# Designing a minibinder for bacterial phosphoribosyl-ATP pyrophosphatase

A protein surface that mixes oily side chains with charged ones poses a chemical problem: a binder has to shield the former from water without leaving the latter buried and unpaired. This largely helical site on phosphoribosyl-ATP pyrophosphatase, an enzyme of bacterial histidine biosynthesis, is such a surface.

Target sequence: MHTIFSTLESLIADRLQAAPEASYVASLNAKGLDAILKKIGEESSEVIIAAKNASHDEIVYEACDLIFHLFILLKQQNIPLSDIEKELTRRLGVSGLTEKANRNTN

Starting binder, 88 residues: SEEELARRIQEGRLQAVISGENAPHVKSLERDPDVTPRQVRRLIGQIKEARAQARRANIFAAVRRALVATANRLIARLEVLLRRVEAQ

All structures and outcomes here are computed predictions, and real binding may differ. Each variant is built from and compared with the current lead, the best design so far. Replacements are always in the binder.

1. What do Gly12 to Ser and Glu21 to Arg, both in the first helix, do to the starting design? The variant scores below it and is set aside. One replacement adds a small polar side chain and the other reverses a charge, but neither design is placed reliably on the target, so contacts cannot explain the result.

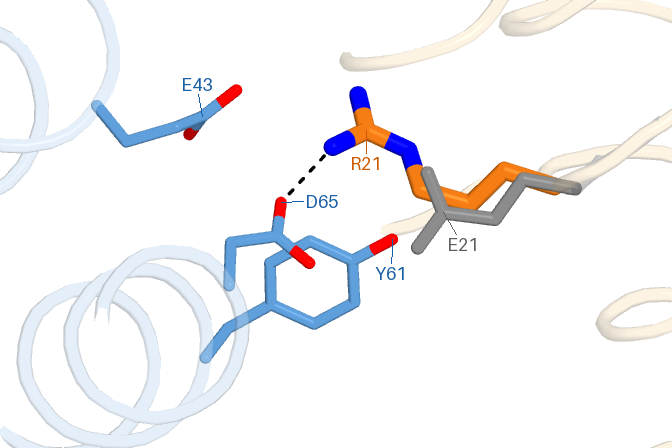
Glu21 to Arg near target Glu43, Tyr61 and Asp65, with the old binder overlaid on the new pose, the old side chain gray, the new one orange and target residues blue. Only one of the repeated predictions is pictured each time, with dashes for its possible hydrogen bonds; only those that persist from model to model count as bonds in the text.

2. How do Pro24 to Ile in the first helix and Arg42 to Ile in the second fare? Together they score above the start, giving a new lead. The binder now has a defined position, with its Ile24 against target Tyr24, Asp65 and Phe68, while its Ile42 only grazes target Glu21. Removing proline may steady the helix while isoleucine supplies a nonpolar surface for the aromatic rings, though neither replacement is tested alone.

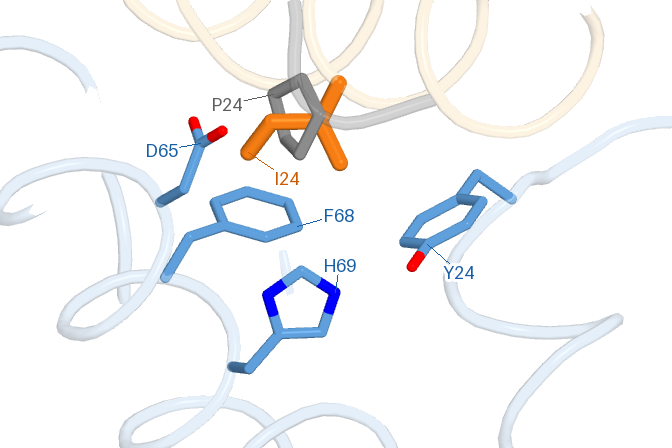
Pro24 to Ile beside target Tyr24, Asp65, Phe68 and His69.

3. What follows from Ile24 to Val with Arg31 to Val, farther along the first helix? This pair scores below the current lead, and the binder's placement becomes uncertain. Valine offers the target's aromatic patch one carbon fewer than isoleucine, and it cannot reproduce the salt bridge from binder Arg31 to target Glu46. Either loss could be responsible.

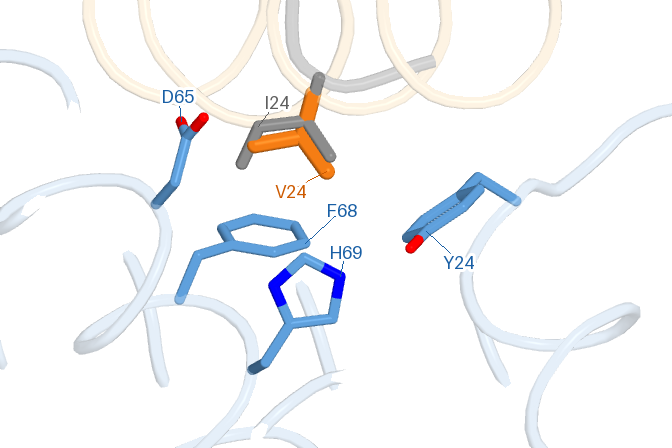
Ile24 to Val beside target Tyr24, Asp65, Phe68 and His69.

4. What about Gly12 to Pro, combined with Arg38 to Lys in the second helix? The variant scores below the current lead. Binder Gly12 lightly brushes target Ile4 and Thr7, and binder Arg38 pairs with target Glu21, but after the replacements no dependable arrangement emerges. Since lysine keeps the charge, a proline disrupting the helix is the likelier, unproven cause.

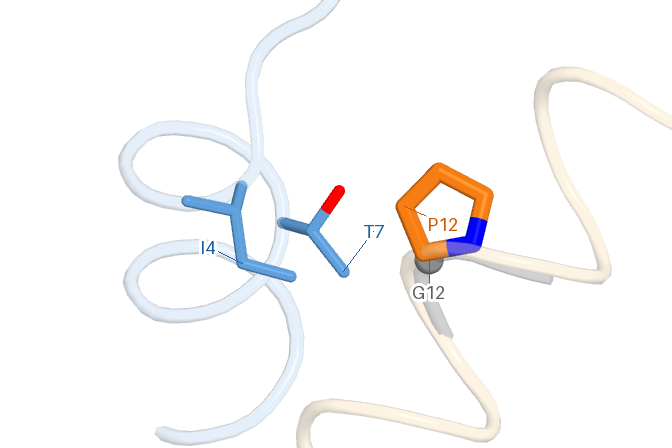
Gly12 to Pro, overlaid on the earlier pose near target Ile4 and Thr7.

5. How does the first helix take Arg13 to Lys and Gly20 to Leu? The result scores far above the current lead, and both are kept. Binder Arg13 touches target Thr7 and Leu11 and pairs with Asp14, but lies near the like charge of target Arg15. In a shifted pose, Lys13 meets target Ile4 and Thr7 and hydrogen-bonds to the His2 backbone. Binder Gln10 gains hydrogen bonds to that backbone and to target Thr7. Leu20 reaches target Phe68, where glycine makes no lasting contact. Less repulsion and more nonpolar burial may both contribute.

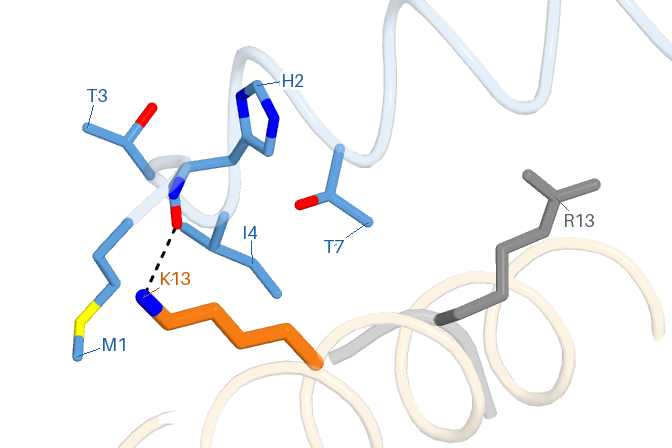
Arg13 to Lys near target His2, Ile4 and Thr7, with the old binder overlaid on the new pose.

6. What happens with Val17 to Arg and Ile18 to Val, midway along that helix? They score far below the current lead. Binder Val17 nestles among target Ile4, Thr7, Leu8 and Leu11, and binder Ile18 also touches that Leu11. The variant has no reliable placement, plausibly because this oily patch cannot accommodate a long, charged arginine, though shortening its neighbor may matter too.

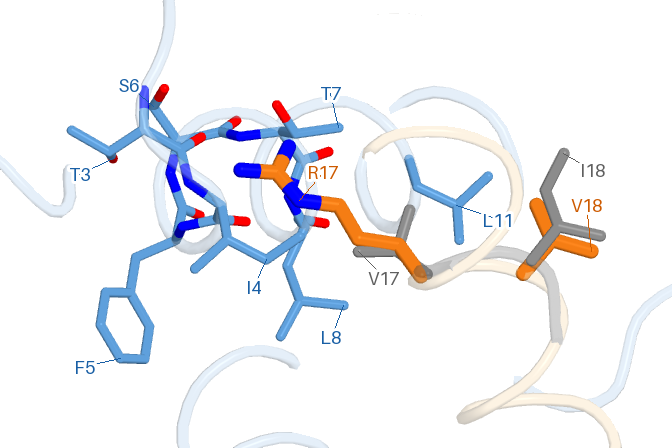
Val17 to Arg and Ile18 to Val, overlaid on the earlier pose near target Ile4, Thr7, Leu8 and Leu11.

7. What does Lys13 to Tyr do alone? It scores above the current lead and is carried forward. Tyrosine lies along target His2, Thr3, Ile4 and Thr7. Lysine's hydrogen bond disappears, as does the one from binder Gln10 to target Thr7, although Gln10 now touches target Met1. The ring's broad contact appears to outweigh the lost bonds.

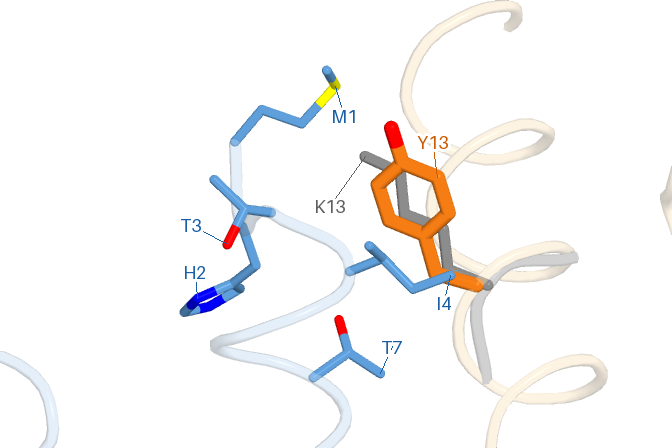
Lys13 to Tyr beside target Met1, His2, Thr3, Ile4 and Thr7.

8. How does Ile24 to Phe compare? It scores far below the current lead. Both side chains contact target Tyr24, Asp65, Phe68 and His69, but binder Lys27 loses its salt bridges to target Glu43 and Glu46. Binder Glu21 leaves target Leu11 and gains hydrogen bonds to target Ser23 and the adjoining backbone. The bulkier ring may push the helix out of its favored alignment.

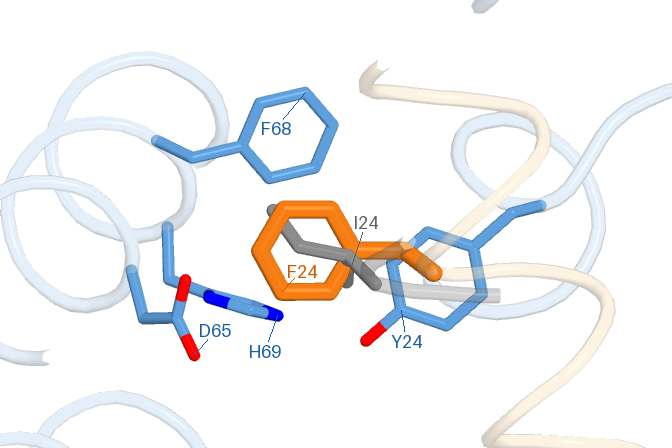
Ile24 to Phe beside target Tyr24, Asp65, Phe68 and His69.

9. What comes of Ala16 to Gly and Ala23 to Ser in the first helix? The variant scores about level with the current lead, which stays. Binder position 16 loses a faint contact with target Ile4, and position 23 gains one with target Tyr61. Both seem peripheral.

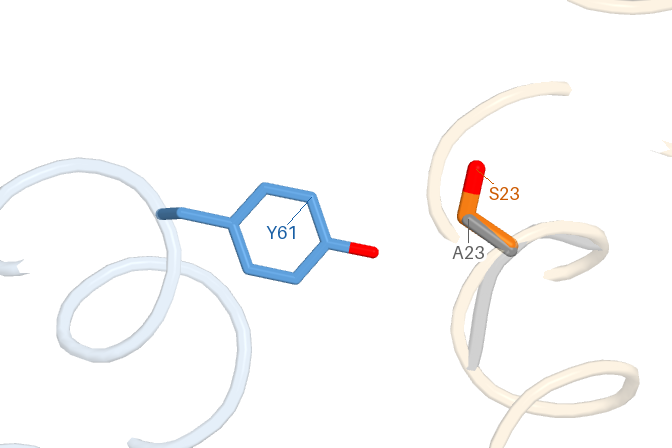
Ala23 to Ser near target Tyr61.

10. Where do Tyr13 to Leu and Leu20 to Phe leave the design? It scores far below the current lead. Leu13 touches target Thr7 and Leu11, abandoning His2, Thr3 and Ile4, and binder Gln10 loses its hydrogen bond to the target backbone. Phe20 reaches target Cys64 as well as Phe68. New contacts apparently fail to offset those lost at the target's N-terminus, but either replacement could drive the change.

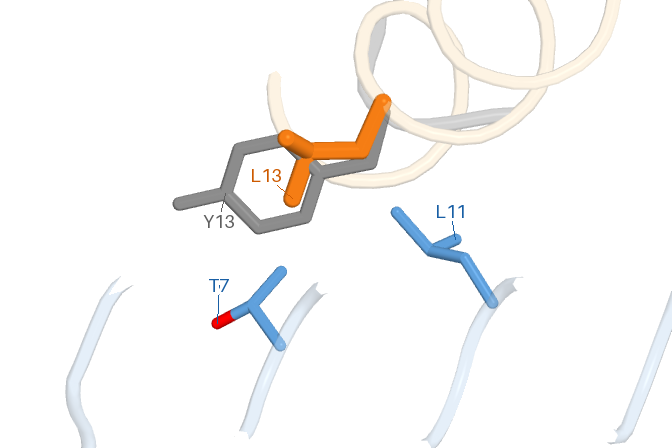
Tyr13 to Leu near target Thr7 and Leu11, with the old binder overlaid on the new pose.

11. And Tyr13 to Asn with Arg31 to Glu? This combination scores below the current lead. The smaller Asn13 retains target Ile4 and Thr7 but misses His2 and Thr3. Glu31 cannot pair with target Glu46 and only skims target Lys39. Reduced coverage and the missing salt bridge are both plausible costs.

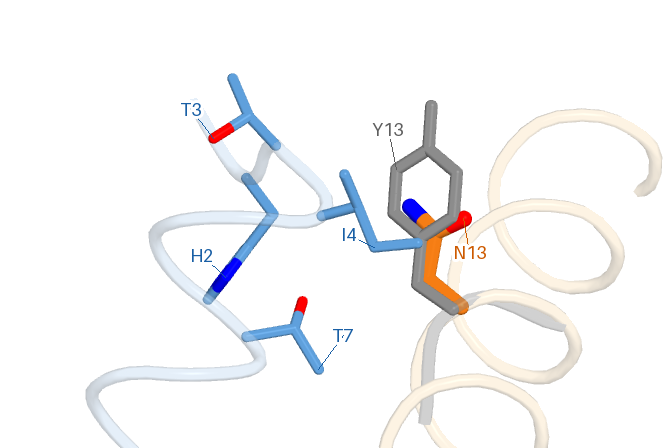
Tyr13 to Asn beside target His2, Thr3, Ile4 and Thr7.

12. What is the effect of Tyr13 to Val plus His25 to Ile, also in the first helix? The variant scores far below the current lead and cannot be positioned with confidence. It removes the ring covering the target's N-terminal stretch and another resting on target Tyr24. Losing flat surfaces at two separate places may unseat the helix.

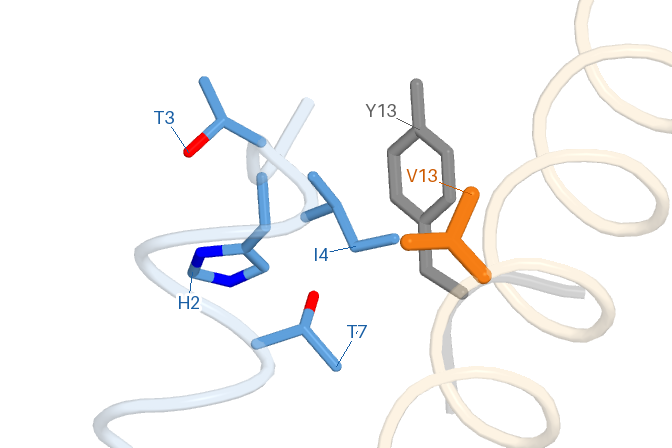
Tyr13 to Val, overlaid on the earlier pose near target His2, Thr3, Ile4 and Thr7.

13. How do Gln10 to Leu and Glu21 to Leu perform on the same helix? They score far below the current lead. Leu10 still touches target His2 but gives up Met1 and the backbone hydrogen bond. Leu21 keeps target Leu11, Arg15 and Phe68 and adds Tyr24, yet forfeits the salt bridge to Arg15. Nonpolar contact seems a poor substitute for at least one of these polar links.

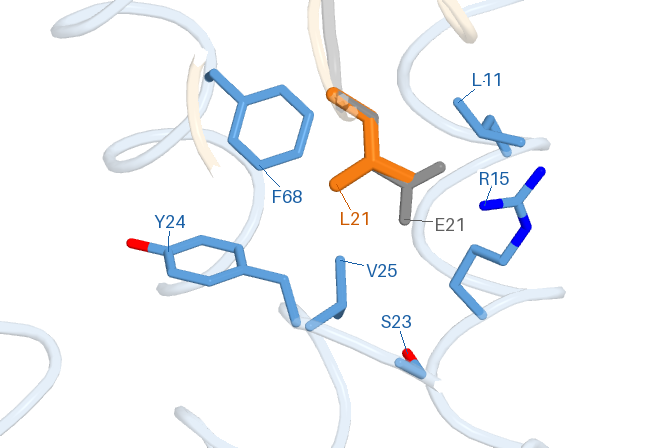
Glu21 to Leu among target Leu11, Arg15, Tyr24 and Phe68.

14. What results from Ile9 to Thr in the first helix and Gln53 to Arg in the second? The pair scores roughly even with the current lead and is not adopted. Binder position 9 lets go of target Met1, suggesting that this contact is dispensable. Position 53 has no consistent partner in either design.

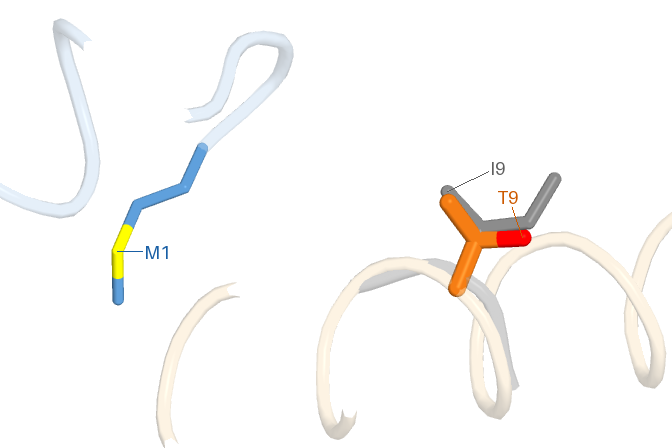
Ile9 to Thr near target Met1.

15. How does the design respond to Val17 to Pro? It scores far below the current lead. Proline keeps valine's contacts with target Thr7, Leu8 and Leu11 and adds Ile4, but binder Gln10 detaches from target His2. Lacking a backbone amide hydrogen, proline probably distorts the helix, even though its nonpolar ring suits the patch.

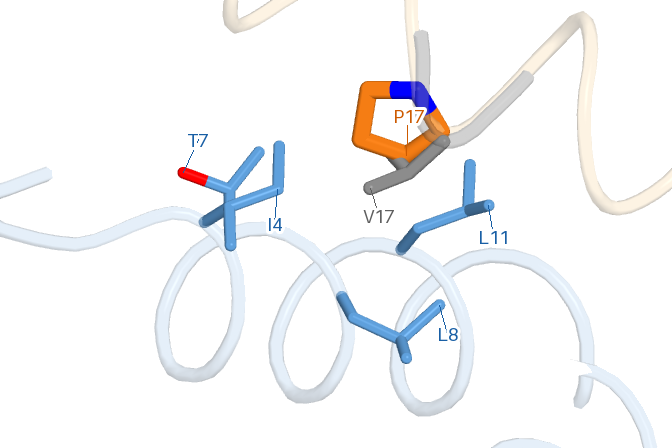
Val17 to Pro among target Ile4, Thr7, Leu8 and Leu11.

16. What does Leu14 to Ser, in the first helix, bring? The variant scores far below the current lead. Direct contacts explain little, since leucine only grazes target Thr7 and serine only brushes target Leu11. The effect may be indirect: binder Gln10 loses target Met1 and His2, while binder Ile18 and Glu21 pick up target Arg15 and Ser23, respectively.

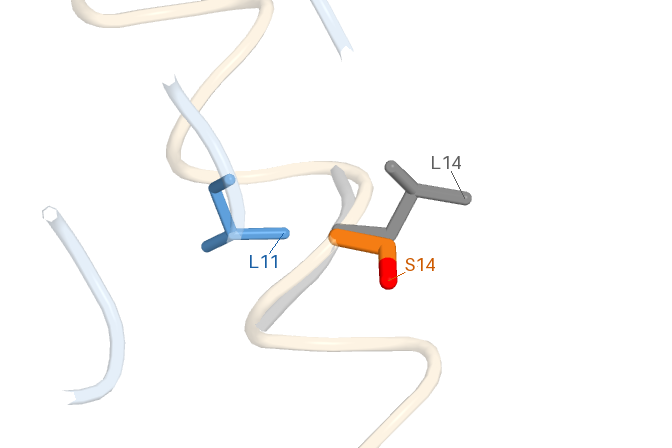
Leu14 to Ser near target Leu11, with the old binder overlaid on the new pose.

The best design overall is variant 7, which scores far above the start and has a confidently predicted interface. It carries Arg13 to Tyr (by way of Lys), Gly20 to Leu, Pro24 to Ile and Arg42 to Ile.

Final sequence: SEEELARRIQEGYLQAVISLENAIHVKSLERDPDVTPRQVRILIGQIKEARAQARRANIFAAVRRALVATANRLIARLEVLLRRVEAQ

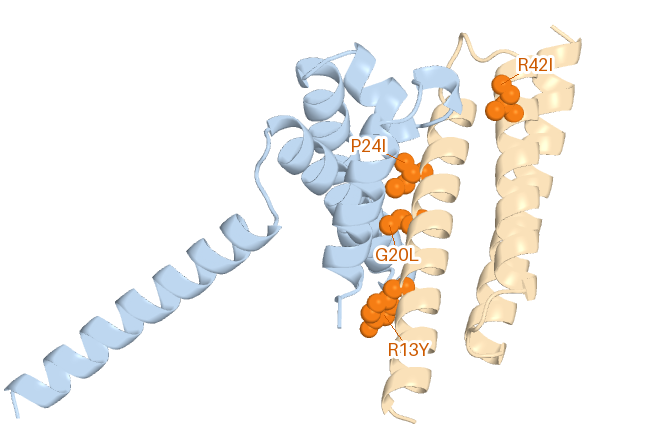
The final complex, with the target pale blue, the binder pale orange and side chains that differ from the start as orange spheres.

For this target, the predictions favor an unbroken first helix with a nonpolar center. Binder Val17 and Ile18 cover the patch around target Leu11, Leu20 meets target Phe68, and a medium-sized, branched Ile24 fits against target Tyr24 and Phe68. Binder His25 and Ser28 also rest on target Tyr24, while a broad tyrosine at position 13 covers the target's N-terminal stretch.

Around that center, they favor matched polar partners: binder Gln10 for the target's His2 backbone, acidic Glu21 for target Arg15, and basic Lys27 and Arg31 for the acidic cluster around target Glu46. Single replacements argue against proline at binder position 17, phenylalanine at 24 and serine at 14. Paired replacements suggest, less directly, avoiding charge in the oily center, smaller side chains at 13, and loss of the polar links at 10, 21 and 31.